Target: TetR family transcriptional regulator C-terminal domain-containing protein, from Alphaproteobacteria.

Target sequence: MLHAESSATTPIEAENGRQRLLRYWQAWLDPDAGETAGRGWAEDCLAVKLSAEVADLSEAMRMVLSDGIERVLHRITTLIVEARDDGSLPPGPEPEALAQVLYQMWLGAALLAKLTRSHMPMQRAMVATKQLLACPADPTLQTKGTA

Starting binder: MRRHGFDSRRFRRGMREAFELAREILASGNPSDDQVKLFRRLLFKAIDLFLDDVLGEDDDERRRRR

Backbone model:
């Protein structure tokens, strides 16, 4: 009969929702997975930049890009809900709005990082992301007085 | 169980393909319907690969890949 508790290094079959959600932005923060500095993420940032130009060219292309962004936002929204459901994030603002604000912030951070050739904007975005994910809901909504 | 089934290289390749098609469309100035459909397919595949790679593939997404 074995009672060993080998949990110290147990991996883990599942991260909690907060950890999964932060790993998404950790991937934005990590500029290089070994091939070339920033090639993968720099191309993603440049693709978003080119998206504005492509969207001006064609309404059909604009809709494809918009649908792609919505696909990302939906997945982030779902993770925020899951992280609140599993207790790893506290209650907070409406999940879709929060997901959009975070996404917008990271687009701006990626653009600034590219223009300044520095990861500092993205490091600051990560700090702000952790703060926003922990932010409580609008206090006036909390005091609406409904039972 | 680990979800290291996806290599971030596949995401980068897929995004590069979508990006190169977008550049081709910009150079031509007028996308055809087939180019729009291909761009959509490449873009959504790259998005899904990225999200699966960093967040872990779940059962619903695994079934959808079929």

All structures and binding outcomes here were computed predictions, not laboratory measurements.

Trial 1 changed the binder's R to H at position 9 and V to M at position 36. R9, in helix 1, had formed a salt bridge with target E35, and V36, in helix 2, had packed against target A60 and M61. The variant was predicted to bind worse than the starting design. H9 made no lasting contact. M36 kept the valine's partners, but binder P31 lost target S58 and M61. Either the missing charge pair or crowding by methionine could have been responsible.

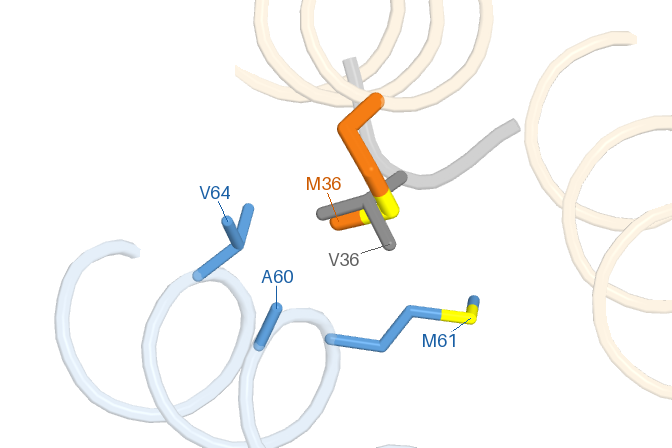
V to M at position 36 beside target A60, M61 and V64, with the old side chain gray, the new one orange and target residues blue. Dashes in these pictures mark polar contacts in a single prediction; only those that persist from model to model count as bonds in the text.

Trial 2 made M to W at position 15 and F to Y at position 50. M15 had rested on target D44, and F50 on target Y24 and A27. It scored about level with the running best, which stayed in place. The pose shifted, W15 only grazed D44, and Y50 kept Y24 alone, suggesting that the weakened contacts mattered little.

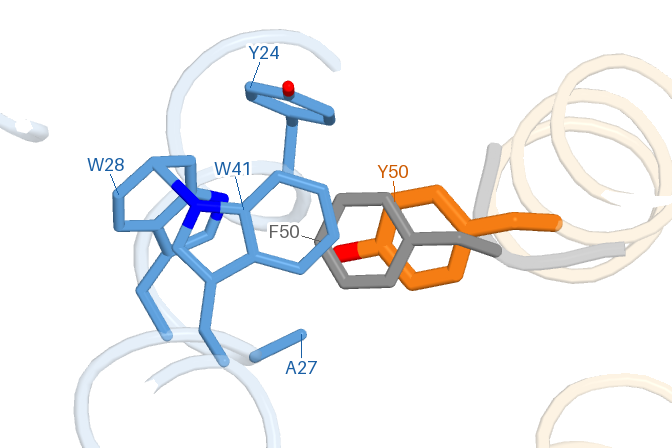
F to Y at position 50, with target Y24, A27, W28 and W41.

Trial 3 combined R to L at position 23 with I to Y at position 47. Binder R23 had lain against target L50, and I47 against target G68, R71 and V72. Predicted binding was worse. L23 hardly reached L50, Y47 traded R71 for target W41, and binder R12 came near the like-charged target R39. That repulsion may have contributed, as may a ring too bulky for the isoleucine's place.

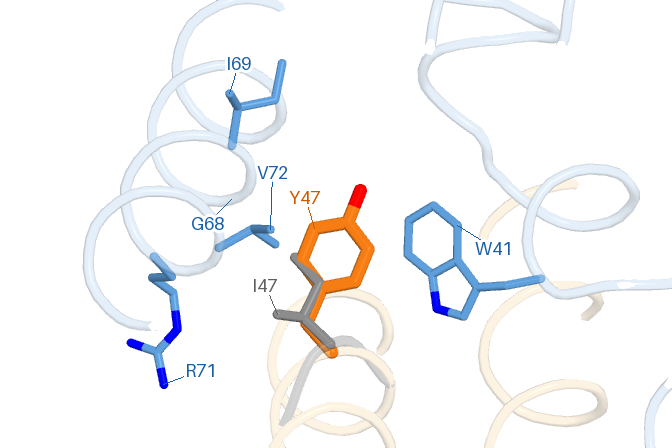
I to Y at position 47, with target W41, G68, I69, R71 and V72.

In trial 4 the mutations were S to K at position 8 and L to F at position 26. S8, in a loop, had no stable partner, while L26, in helix 1, had touched target E53 and V54. The pair scored below the running best. K8 brushed target D30 and D32, and F26 added target L50 and L57. However, binder L43, I47 and V54 lost target L65, R71 and A27, respectively, so the ring may have gained its contacts at the expense of helix 2.

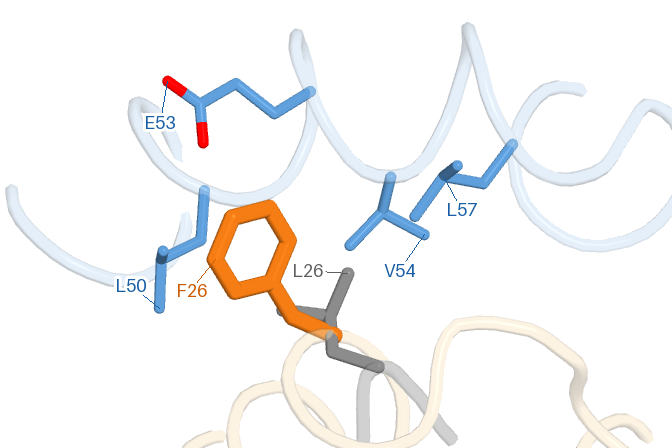
L to F at position 26, with target L50, E53, V54 and L57.

Trial 5 introduced R to N at position 12 and I to H at position 25. R12 had skimmed target D32, G40 and E43, and I25 had packed on target M61. The design was predicted to bind far worse. In a shifted pose, N12 lay against G40 and H25 still met M61. A polar ring may have suited methionine poorly, though the contacts did not explain so large a drop.

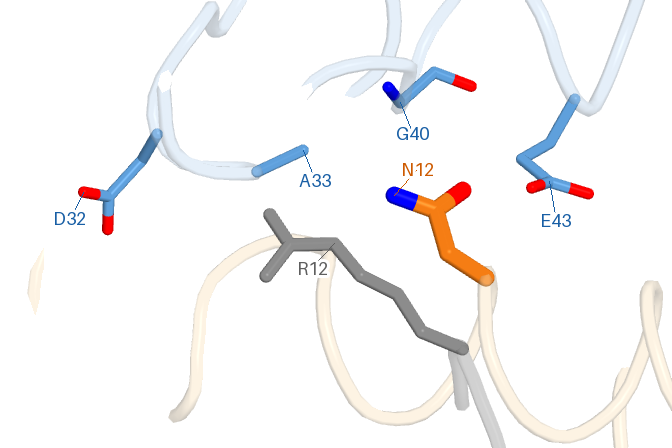
R to N at position 12, with target D32, A33, G40 and E43.

Trial 6 changed F to H at position 11 and L to F at position 51. F11, in helix 1, had contacted target D44, and L51, in helix 2, had sat among target Y24, V72 and R75. This design scored above the running best and replaced it. The pose shifted, leaving H11 in faint contact with target W41, and binder L55 let go of Y24 and R75. F51 kept the leucine's partners and also reached target I76. Fuller packing of this largely hydrophobic patch was a plausible cause, but neither mutation was tested alone.

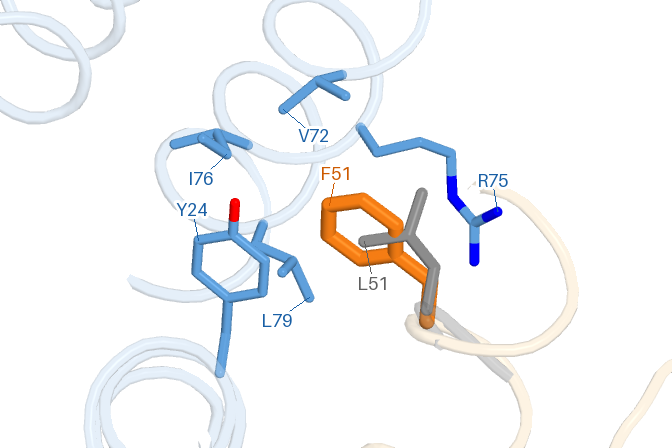
L to F at position 51, with target Y24, V72, R75, I76 and L79.

Trial 7 made L to K at position 26 and F to Q at position 50. In the new pose, L26 had touched target L50, E53, V54 and L57, and F50 target Y24, A27, W28 and W41. Predicted binding was essentially unchanged, and neither mutation was kept. K26 packed on E53 and L57 and formed a salt bridge with E53, while Q50 only grazed the aromatic residues. The charge pair may have offset the lost packing.

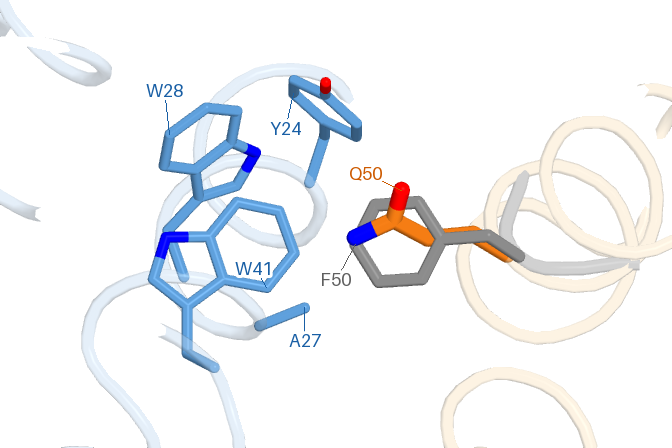
F to Q at position 50, with target Y24, A27, W28 and W41.

Trial 8 altered the end of helix 2, with V to L at position 54 and L to P at position 55. Binder V54 had packed on target R23 and Y24, its backbone hydrogen-bonded to R23, and L55 had contacted target R20 and L79. The result scored below the running best. The pose moved, both new residues touched only R23, and the hydrogen bond disappeared. Proline, lacking a backbone NH, may have distorted the helix end.

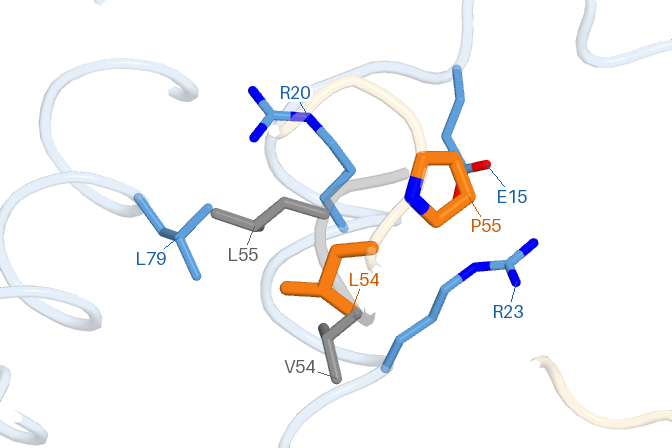
L to P at position 55 and V to L at position 54, with the old binder overlaid on the new pose beside target E15, R20, R23 and L79.

Trial 9 paired F to P at position 39 with D to L at position 48, both in helix 2. F39 had packed against target M61, V64 and L65, and D48 had made a salt bridge with target R71. Binding was predicted to be far worse, and the binder could not be placed reliably. Proline probably disrupted the helix while removing a hydrophobic anchor, and leucine could not supply the aspartate's charge. Their separate costs remained unknown.

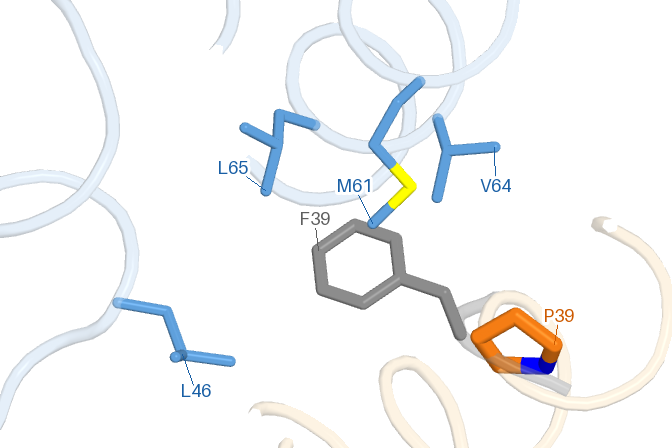
F to P at position 39, with target L46, M61, V64 and L65.

Trial 10 made F to L at position 19 and R to I at position 65. F19, in helix 1, had leaned on target L50, and R65, in helix 3, had lightly touched target E5. The score hardly moved, and both mutations were dropped. L19 met target L46, K49 and L50, while I65 had no consistent partner. Position 19 apparently did not need a ring.

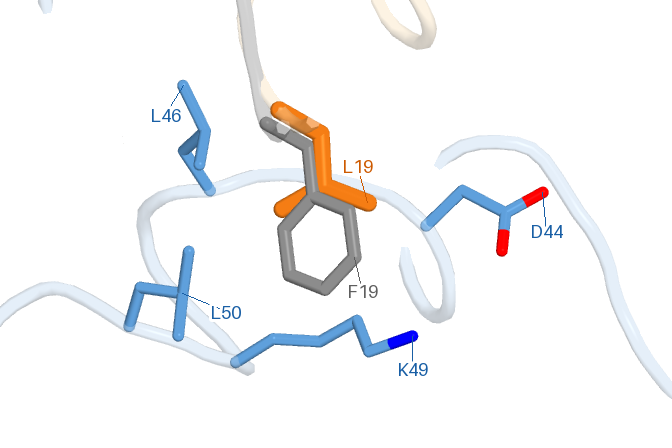
F to L at position 19, with target D44, L46, K49 and L50.

Trial 11 changed F to L at position 51 and L to D at position 55. F51 had contacted target Y24, V72, R75 and I76, and L55 target R20 and L79. The variant was predicted to bind worse. L51 lost I76, and D55 lost both of its predecessor's partners. New backbone hydrogen bonds, from L51 to R75 and from D55 to target R23, seemingly did not repay the lost hydrophobic packing.

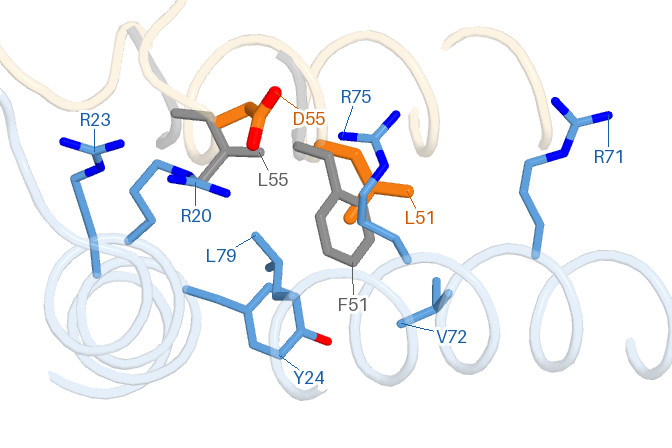
F to L at position 51 and L to D at position 55, with target R20, R23, Y24, R71, V72, R75 and L79.

Trial 12 combined S to L at position 8 with F to R at position 19. S8 had made no lasting contact, and F19 had packed on target L50. The design was predicted to bind better and became the running best. L8 just reached target A27, and R19 packed on target L46 without a salt bridge. These modest contacts did not explain the gain or show which mutation produced it.

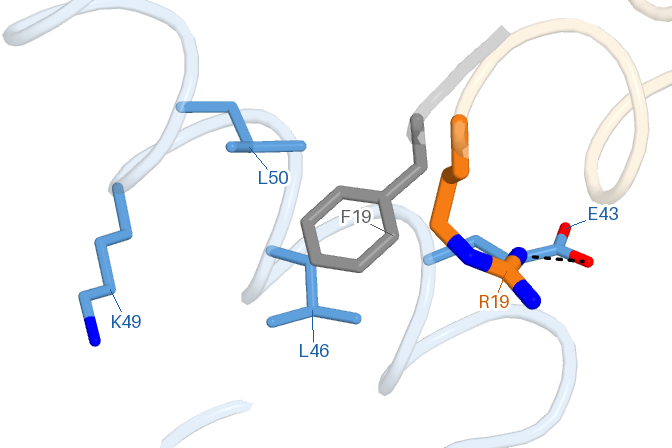
F to R at position 19, with target E43, L46, K49 and L50.

Trial 13 made L to K at position 26 and V to A at position 54. L26 had touched target E53 and V54. Binder V54 had packed on target R23 and A27, with its backbone bonded to R23. The pair scored about the same as the running best and was not retained. K26 touched target L57, this time without a salt bridge. A54 lost the packing but kept the hydrogen bond, which may have been the more useful interaction.

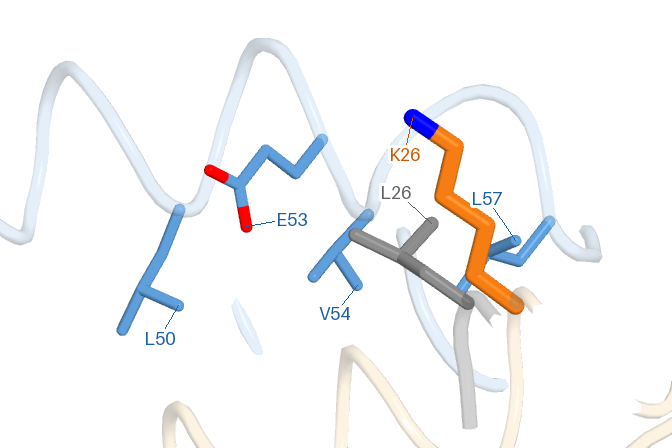
L to K at position 26, with target L50, E53, V54 and L57.

Trial 14 introduced R to I at position 12 and F to Y at position 51. R12 had lacked a stable partner, and F51 had sat against target Y24, V72, R75 and I76. Predicted binding stayed similar, so the running best stood. I12 brushed target D32 and T36, and Y51 packed on R75 and target L79. Binder D48 gained a salt bridge to R75 as binder E57 lost one to target R20, so gains and losses may have balanced.

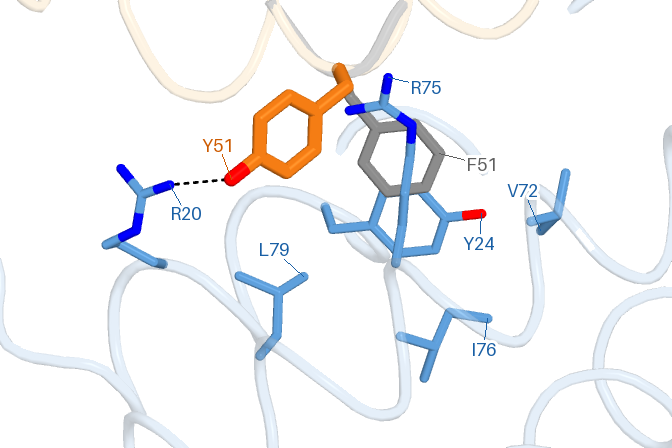
F to Y at position 51, with target R20, Y24, V72, R75, I76 and L79.

Trial 15 changed F to Y at position 6 and V to S at position 54. F6, in a loop, had packed on target Q26, A27 and D30. Binder V54 had touched target R23 and A27 and hydrogen-bonded to R23 through its backbone. This variant scored below the running best. The pose shifted and neither new residue held a contact, while binder L55 and E57 also lost target R20. The added hydroxyls may have favored solvent over this surface.

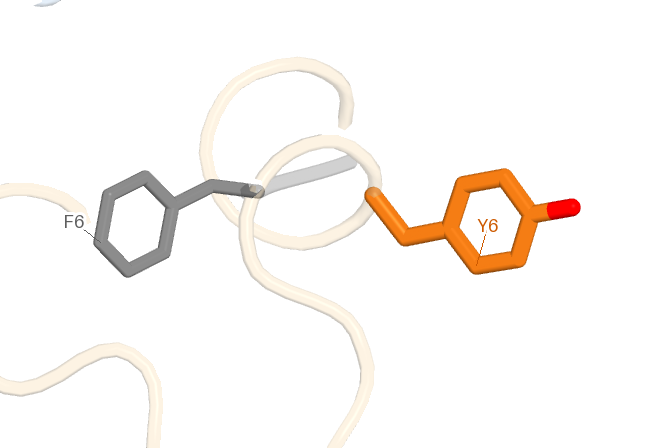
F to Y at position 6, with the old binder overlaid on the new pose and no target residue near enough to draw.

Trial 16 made R to A at position 2 and L to I at position 43. R2, in a loop, had no regular partner, and L43, in helix 2, had packed on target L65. The design scored on a par with the running best and was not adopted. A2 remained free, and I43 added target L46 and V64. Binder L26 and V36 lost contacts, perhaps cancelling that gain.

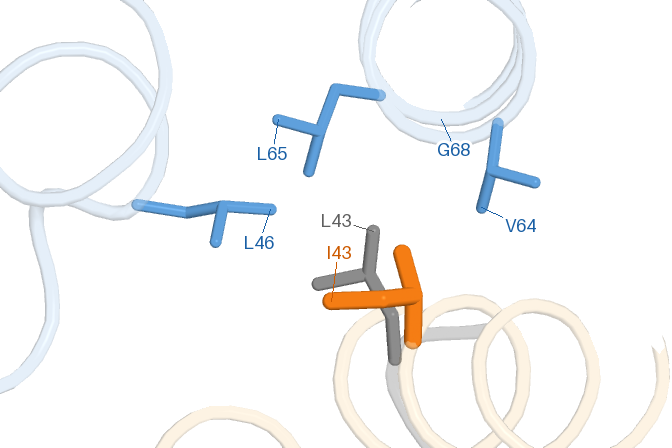
L to I at position 43, with target L46, V64, L65 and G68.

The best design overall came from trial 12 and carried L8, H11, R19 and F51. It was predicted to bind far better than the start, with a confidently modelled interface.

Final binder: MRRHGFDLRRHRRGMREARELAREILASGNPSDDQVKLFRRLLFKAIDLFFDDVLGEDDDERRRRR

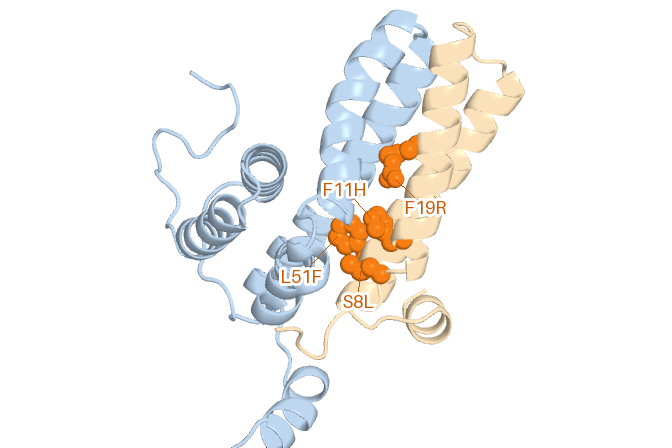
The final complex, with the target pale blue, the binder pale orange and side chains that differ from the start as orange spheres.

Against this target, the predictions favored an unbroken helix 2 with a hydrophobic face. Binder V36, F39, L43, F44 and I47 covered the target from A60 to V72, with I25 and P31 also on target M61. Further along, they favored an aromatic residue at binder position 51 near target R75, leucine at 55 against target R20 and L79, and valine or alanine at 54, preserving the backbone bond to target R23. Binder F6 covered target A27. Complementary charges accompanied this packing: binder R40 met target D67, and binder D48 and E57 met target R71, R20 and R75. Binder position 19 accepted arginine, 26 accepted lysine, and 50 tolerated polar side chains.

Because mutations came in pairs, the warnings were tentative. The predictions disfavored designs with proline in helix 2, larger side chains at binder positions 26, 36, 47 or 54, more polar ones at 6, 25, 54 or 55, or no acid at 48.